# A nanobody against a TetR family regulator, change by change

Our starting design was a nanobody that laid its three CDR loops and part of its framework across a mostly helical surface of the target, a TetR family transcriptional regulator from Burkholderiaceae.

The target: MKTYNPESAPEPEAWLELDEQERIVLVEAWHRAAHIKLPNVTAHAAFHTIVENQIALNLEPVVRAMHRLTTAGLTRHDAIHAIASVVAEHVFDVLNTGKRDDTDASQARYLAAVERLTAATWRESGD

The starting nanobody: DVQLVESGGGLVQPGGSLRLSCAASESLSINDLLAWYRQGPGEQRELVAVIIGRTFPLYADSVKGRFTISRDNAKNMVYLLMSNLRPEDTAVYYCNRMWGSPWGQGTQVTVSS

This is the structural model for those sequences.
Amino acid sequence: MKTYNPESAPEPEAWLELDEQERIVLVEAWHRAAHIKLPNVTAHAAFHTIVENQIALNLEPVVRAMHRLTTAGLTRHDAIHAIASVVAEHVFDVLNTGKRDDTDASQARYLAAVERLTAATWRESGD
Amino acid sequence: DVQLVESGGGLVQPGGSLRLSCAASESLSINDLLAWYRQGPGEQRELVAVIIGRTFPLYADSVKGRFTISRDNAKNMVYLLMSNLRPEDTAVYYCNRMWGSPWGQGTQVTVSS
């Protein structure tokens, strides 16, 4: 399998042809090899991978956010992390706070949160 | 779009177990956010469990420790193993991709003495 580096967008077709668990393993391996300290690297890799999948599928709000964040000076990796934090927050909110919607309304809330994400709001919230 | 068909529901006594199945019309290998939802009488549909990849499940607090989500990509299947069932688990259960296509018919689970 090709190596993974978050600063180089993978070829969309090649990425999506990988088994979903293999994608997560590649992302996790990169974070471990880069010696990035994370409270839960496996959970981080899972959410990071979801963002790479969305980019590869050309999900427009995510692609716009990637452009906006990187133009504002974030690395590709940090931009992915910013969007991954929105994914994680959304998933945990739906699971545990009683926000009970169908998938269309849930998706609309997620995508709206992605559209509101800026480098400034990310820097203010911390790393 | 991937079509998802739920099965395995039924009537069970409190404390009992059921295994729900979700058959997909197409390969699930590219879908990394597969989920089970449920809708009780007069309630909105709620997310019960989600699995990212094959090995990273997350659960609603109300079912944590009692339910297990899994997937088998070779069979294009998603499962929900429900244990120690309670009357409040009574609902129509649906599987879907998180942010996915139209809902299937669901499968009724009734927990009653």

Numbering is sequential along each chain and follows no antibody scheme. Every structure and binding outcome here was predicted rather than measured.

The binder's L33, I52 and F56 covered a hydrophobic patch around target A46, F47 and I50. Its L47, L58, M98 and W99 lined the target helix running through H90 to L95, while S29, R54 and T55 met a polar edge at target D19, E20 and Q21.

## 1. Positions 32, 52 and 99

The first variant changed D to L at position 32, I to N at 52 and W to D at 99. The aspartate had hydrogen-bonded to target N53, the isoleucine had covered the hydrophobic patch, and the tryptophan had met target H90, S106, Q107 and Y110.

Introducing these changes was predicted to lower binding sharply, so the start remained the running best. No reliable pose emerged, plausibly because large nonpolar contacts had become small and polar.

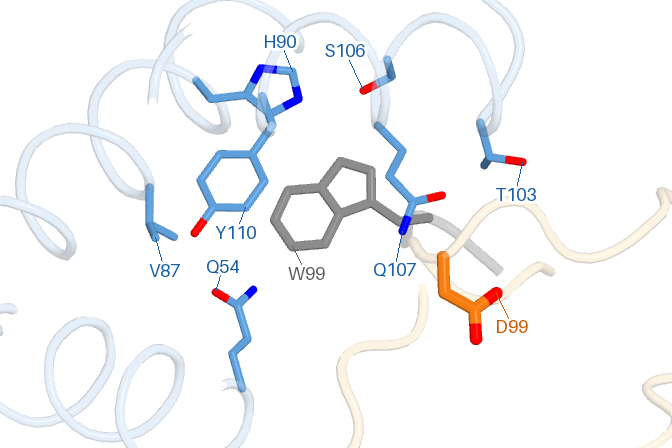
W to D at 99, overlaid on the earlier pose near target H90, Q107 and Y110, with the old side chain gray, the new orange and target residues blue. The close-ups each come from a single predicted structure, whose polar contacts are dashed; the discussion ignores those that don't recur across predictions.

## 2. Positions 30 and 31

Next came I to S at position 30 and N to I at 31. The isoleucine had leaned on target L16, while the asparagine had no steady partner.

With both introduced, predicted affinity rose greatly, giving a new running best. Both new residues only grazed the target near E20, so the contacts did not explain the gain.

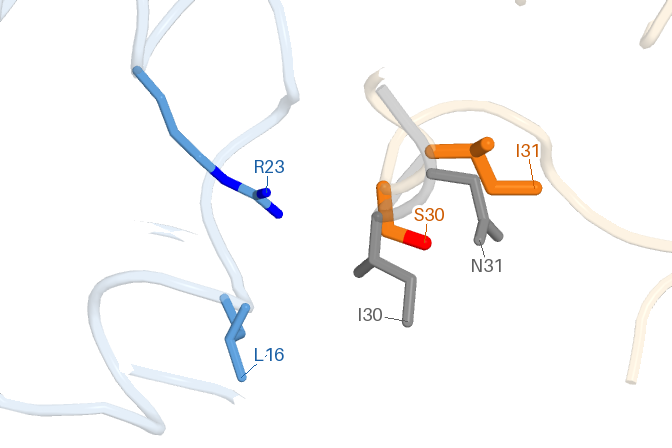
I to S at 30 and N to I at 31, near target L16 and R23.

## 3. Position 30

This variant changed only S to R at position 30, where serine had brushed target L16, E20 and R23.

Upon this change, the complex was predicted to form more readily, and arginine was carried forward. It hydrogen-bonded to the backbone of target E17, while its own backbone bonded to target R23. A long, positive side chain probably suited this acidic edge, although binder R54 and R71 lost salt bridges to target E20.

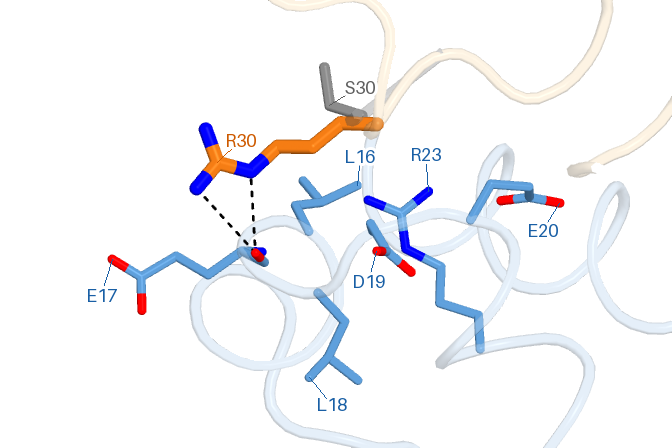
S to R at 30, near target E17, E20 and R23.

## 4. Positions 33 and 53

Here the changes were L to Y at position 33 and G to K at 53. The leucine had rested on target I50, and the glycine had skimmed target E20, Q21 and I24.

With these included, the binder was expected to underperform the running best badly. It found no dependable pose, perhaps because the larger side chains lacked room.

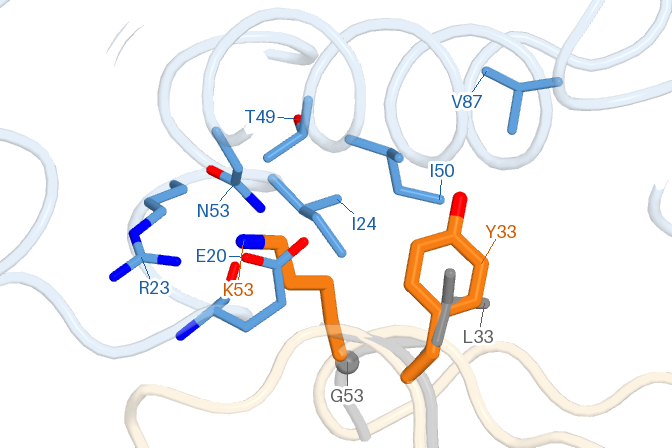
L to Y at 33 and G to K at 53, overlaid on the earlier pose near target I24 and I50.

## 5. Positions 30 and 52

R to L at position 30 came with I to V at 52. The arginine had engaged target E17 and R23, and the isoleucine target A46, F47 and I50.

Introducing the pair lowered predicted binding steeply. Leucine settled against target L16 without arginine's hydrogen bonds, and the shorter valine no longer reached F47. Either loss could have mattered.

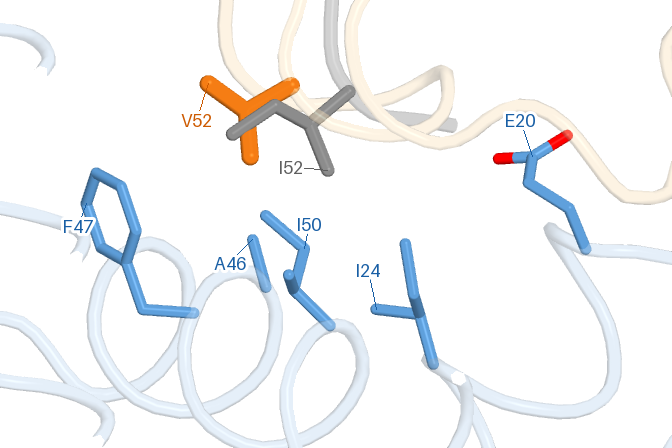
I to V at 52, near target A46, F47 and I50.

## 6. Positions 31 and 53

Then came I to R at position 31 and G to S at 53, both lightly in contact around target E20.

With these introduced, computed affinity fell a long way. Serine gained a hydrogen bond to target Q21, but the new arginine only brushed target L57, and binder R30 lost its bond to target E17. The loops may have been nudged out of place.

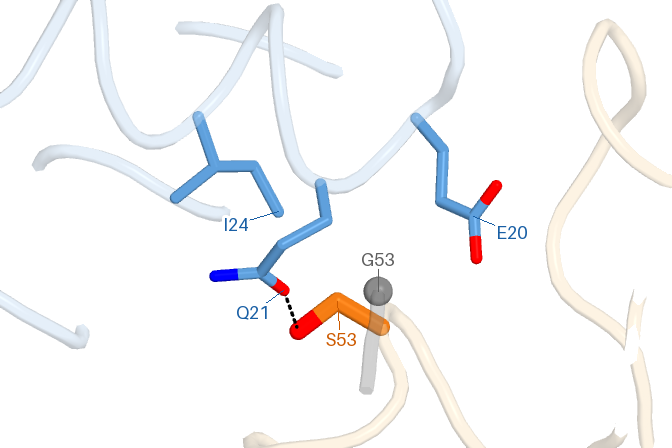
G to S at 53, near target E20, Q21 and I24.

## 7. Positions 31, 32 and 58

This variant combined I to L at position 31, D to L at 32 and L to D at 58. On the target, the isoleucine had grazed E20, the aspartate had met E20, I50 and N53, and the leucine had covered F92 and L95.

Upon these changes, the modelled complex formed far less readily, with no trustworthy pose. Placing a charge against hydrophobic residues was one plausible cost.

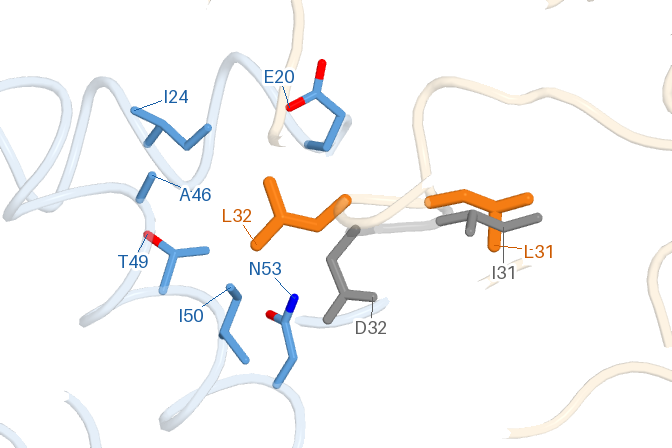
I to L at 31 and D to L at 32, near target E20, I50 and N53.

## 8. Positions 33, 55 and 98

Next were L to M at position 33, T to F at 55 and M to F at 98. The old residues had touched target I50, Q21 (faintly) and V91, respectively.

As long as all three were included, the binder was predicted to outbind the running best, which it replaced. Binder M33 now also reached target V91, F55 lay against Q21, and F98 spanned H90, V91 and V94. Binder E46 gained a salt bridge to target R100, while D32 lost its bond to target N53. Fuller packing probably helped, though no change was tested alone.

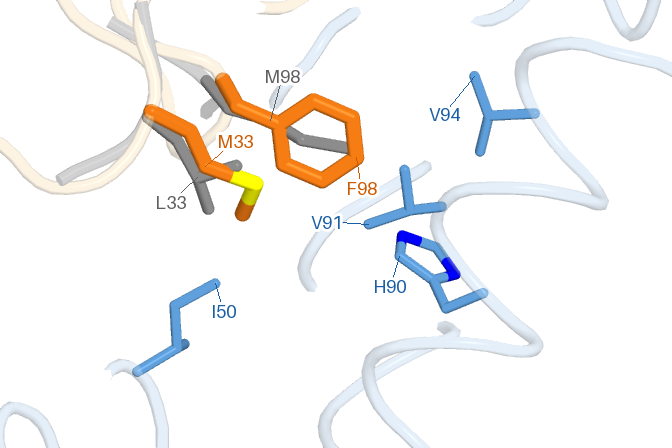
L to M at 33 and M to F at 98, near target I50, H90, V91 and V94.

## 9. Positions 33 and 98

M to Y at position 33 and F to D at 98 replaced the side chains that shared target V91.

Introducing them was predicted to weaken binding severely, and no convincing pose remained. Tyrosine may have crowded the site, and aspartate probably suited the target's valines poorly.

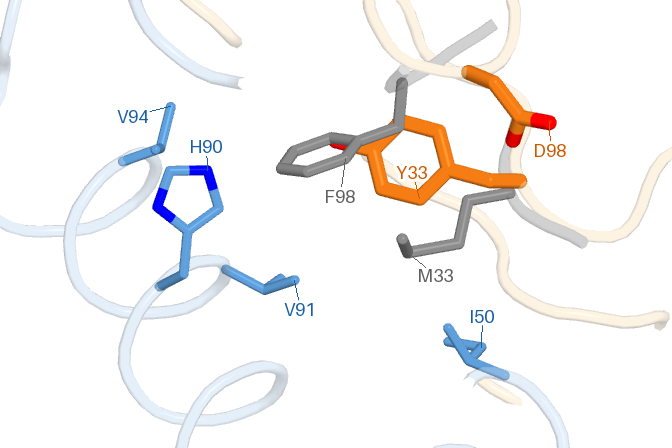
M to Y at 33 and F to D at 98, overlaid on the earlier pose near target I50 and V91.

## 10. Positions 32 and 54

D to H at position 32 accompanied R to H at 54. The aspartate had sat against target E20 and I50, and the arginine against target Q21.

With both histidines introduced, predicted affinity fell sharply. They kept those contacts, but binder R30 lost its bond to target R23, and binder M33 left target V91. The cost may have been indirect.

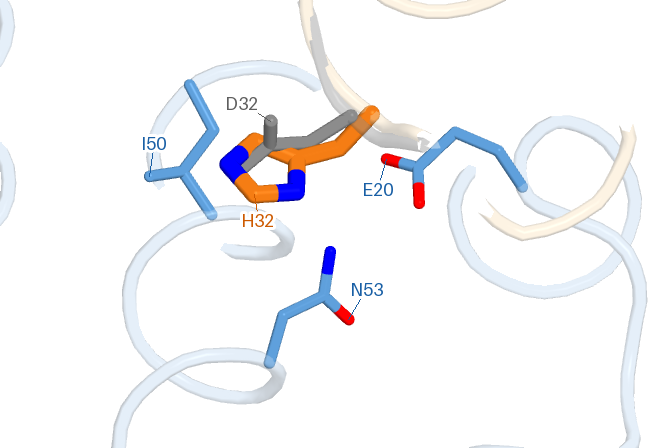
D to H at 32, near target E20, I50 and N53.

## 11. Position 29

The lone change here was S to A at position 29. Serine had touched target D19 and made a backbone-to-backbone hydrogen bond with target E20.

Upon this change, the complex was predicted to form about as readily, and the running best stood. Alanine kept both contacts, suggesting that the hydroxyl added little.

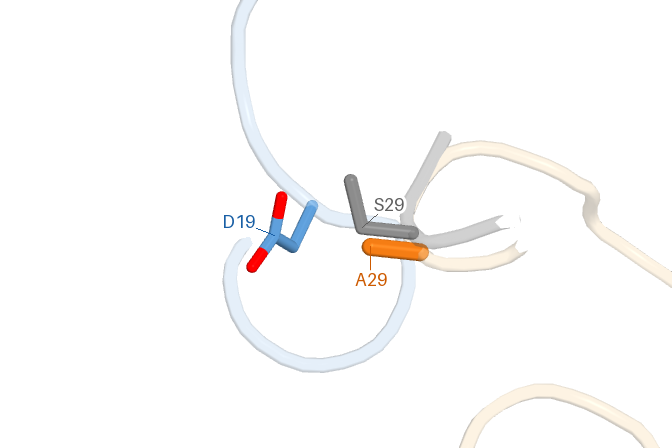
S to A at 29, beside target D19.

## 12. Positions 59 and 98

Y to L at position 59 came with F to Y at 98. The tyrosine had skimmed target L95 and N96, and the phenylalanine had covered target H90, V91 and V94.

With these included, the binder was expected to track the running best closely, and neither was kept. Binder L59 stayed peripheral, while Y98 hydrogen-bonded to target H90 but lost V94. Polar gains may have offset lost packing.

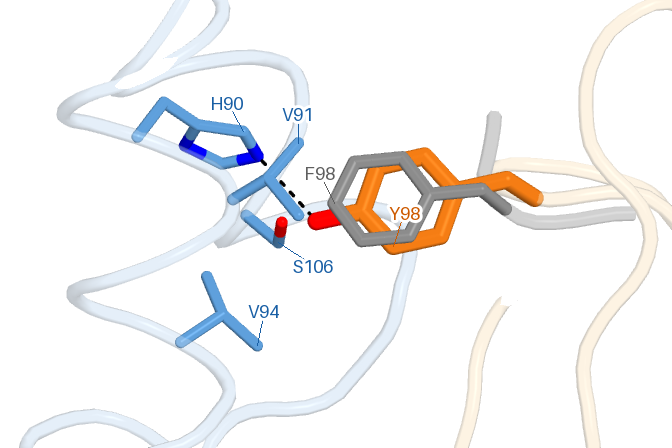
F to Y at 98, near target H90, V91 and V94.

## 13. Positions 30 and 54

This variant changed R to W at position 30 and R to H at 54, whose backbones had bonded to target R23 and Q21.

Introducing the two lowered predicted binding. Both bonds survived, and the histidine added one to target D19, so the contacts offered little explanation. Removing positive charge beside an acidic edge may have hurt.

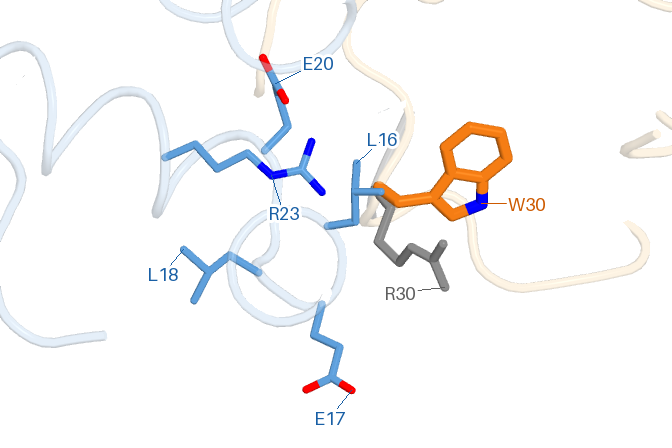
R to W at 30, near target E17, E20 and R23.

## 14. Positions 29 and 32

Next came S to H at position 29 and D to H at 32. The serine had met target D19 and E20, and the aspartate E20 and I50.

With these introduced, modelled affinity dropped heavily. Binder H29 kept serine's contacts, while H32 traded its packing for a hydrogen bond to target N53. Binder M33 lost target V91, as in variant 10, hinting that histidine at 32 disturbed its neighbour.

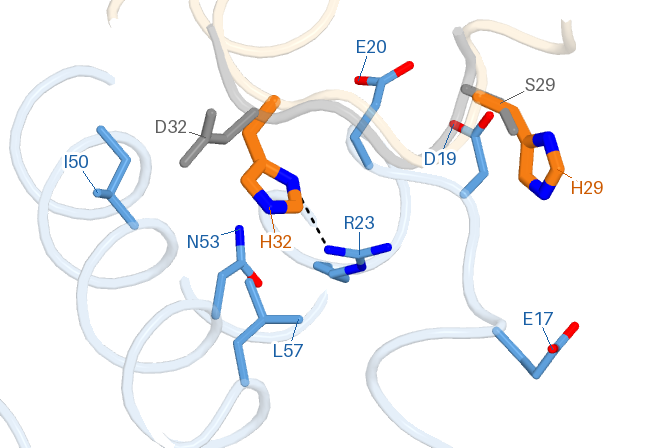
S to H at 29 and D to H at 32, near target D19, E20 and N53.

## 15. Positions 52 and 59

I to Y at position 52 was paired with Y to I at 59. The isoleucine had covered target A46, F47 and I50, while the tyrosine had brushed target L95 and N96.

Upon this exchange, the computed complex formed much less readily. Binder I59 remained marginal, and Y52 lost target F47, as valine had. The patch may have favored isoleucine's particular shape.

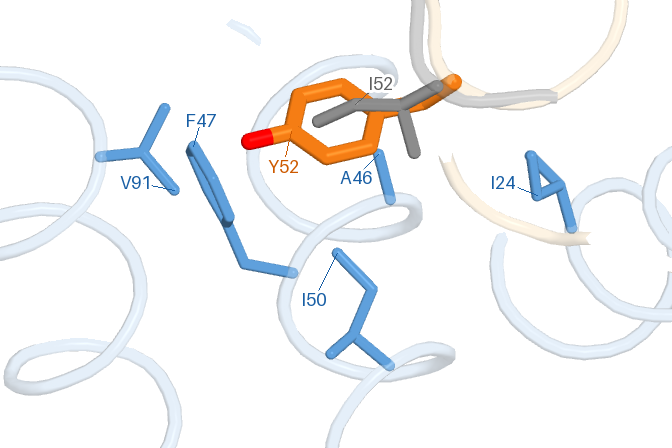
I to Y at 52, near target A46, F47 and I50.

## 16. Positions 54, 58 and 100

This variant changed R to L at position 54, L to D at 58 and G to R at 100. On the target, the arginine had met Q21, the leucine F92 and L95, and the glycine, faintly, T103.

As long as these were included, the binder was predicted to fall far behind the running best. Positions 54 and 100 kept their contacts, but binder D58 lost target F92, and binder E46 lost its salt bridge to target R100. Both losses plausibly contributed.

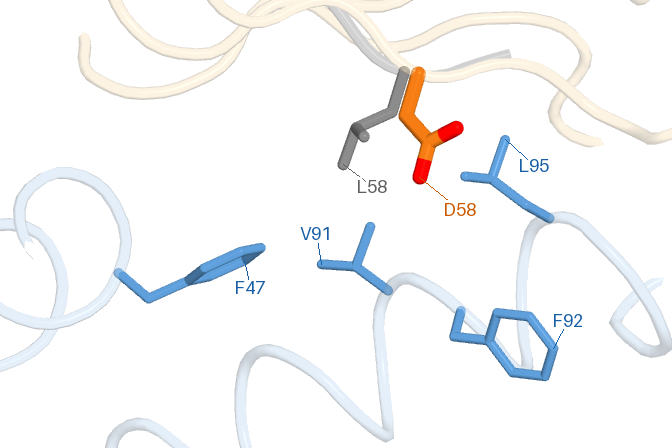
L to D at 58, near target F92 and L95.

## What this target wants

The best design overall was variant 8, predicted to bind far better than the start, with a confidently modelled interface. It carried I to R at position 30, N to I at 31, L to M at 33, T to F at 55 and M to F at 98.

Its sequence: DVQLVESGGGLVQPGGSLRLSCAASESLSRIDMLAWYRQGPGEQRELVAVIIGRFFPLYADSVKGRFTISRDNAKNMVYLLMSNLRPEDTAVYYCNRFWGSPWGQGTQVTVSS

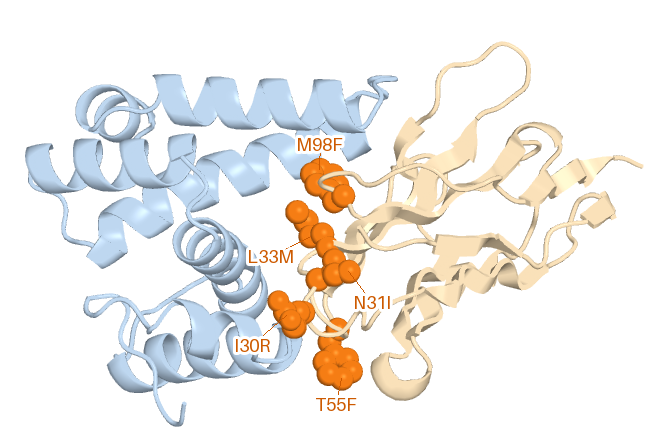
The final complex, with the target pale blue, the binder pale orange and side chains that differ from the start as orange spheres.

The predictions favored a broad hydrophobic centre: binder I52 and F56 over target A46 and F47, a flexible M33 between target I50 and V91, and leucines at 47 and 58 around target L95. They also favored aromatics beside target H90, with phenylalanine or tyrosine at 98 and tryptophan at 99.

At the edges, they favored arginine at 30, the only gain traced to a single change, and the best design paired framework E43 and E46 with target R100. Position 29 bonded through its backbone and accepted serine or alanine.

They disfavored variants that put aspartate at 58, 98 or 99, put tyrosine at 33, enlarged G53, or replaced the binder's R30, D32, I52 or R54. Those changes always came with others, so each warning remains an inference.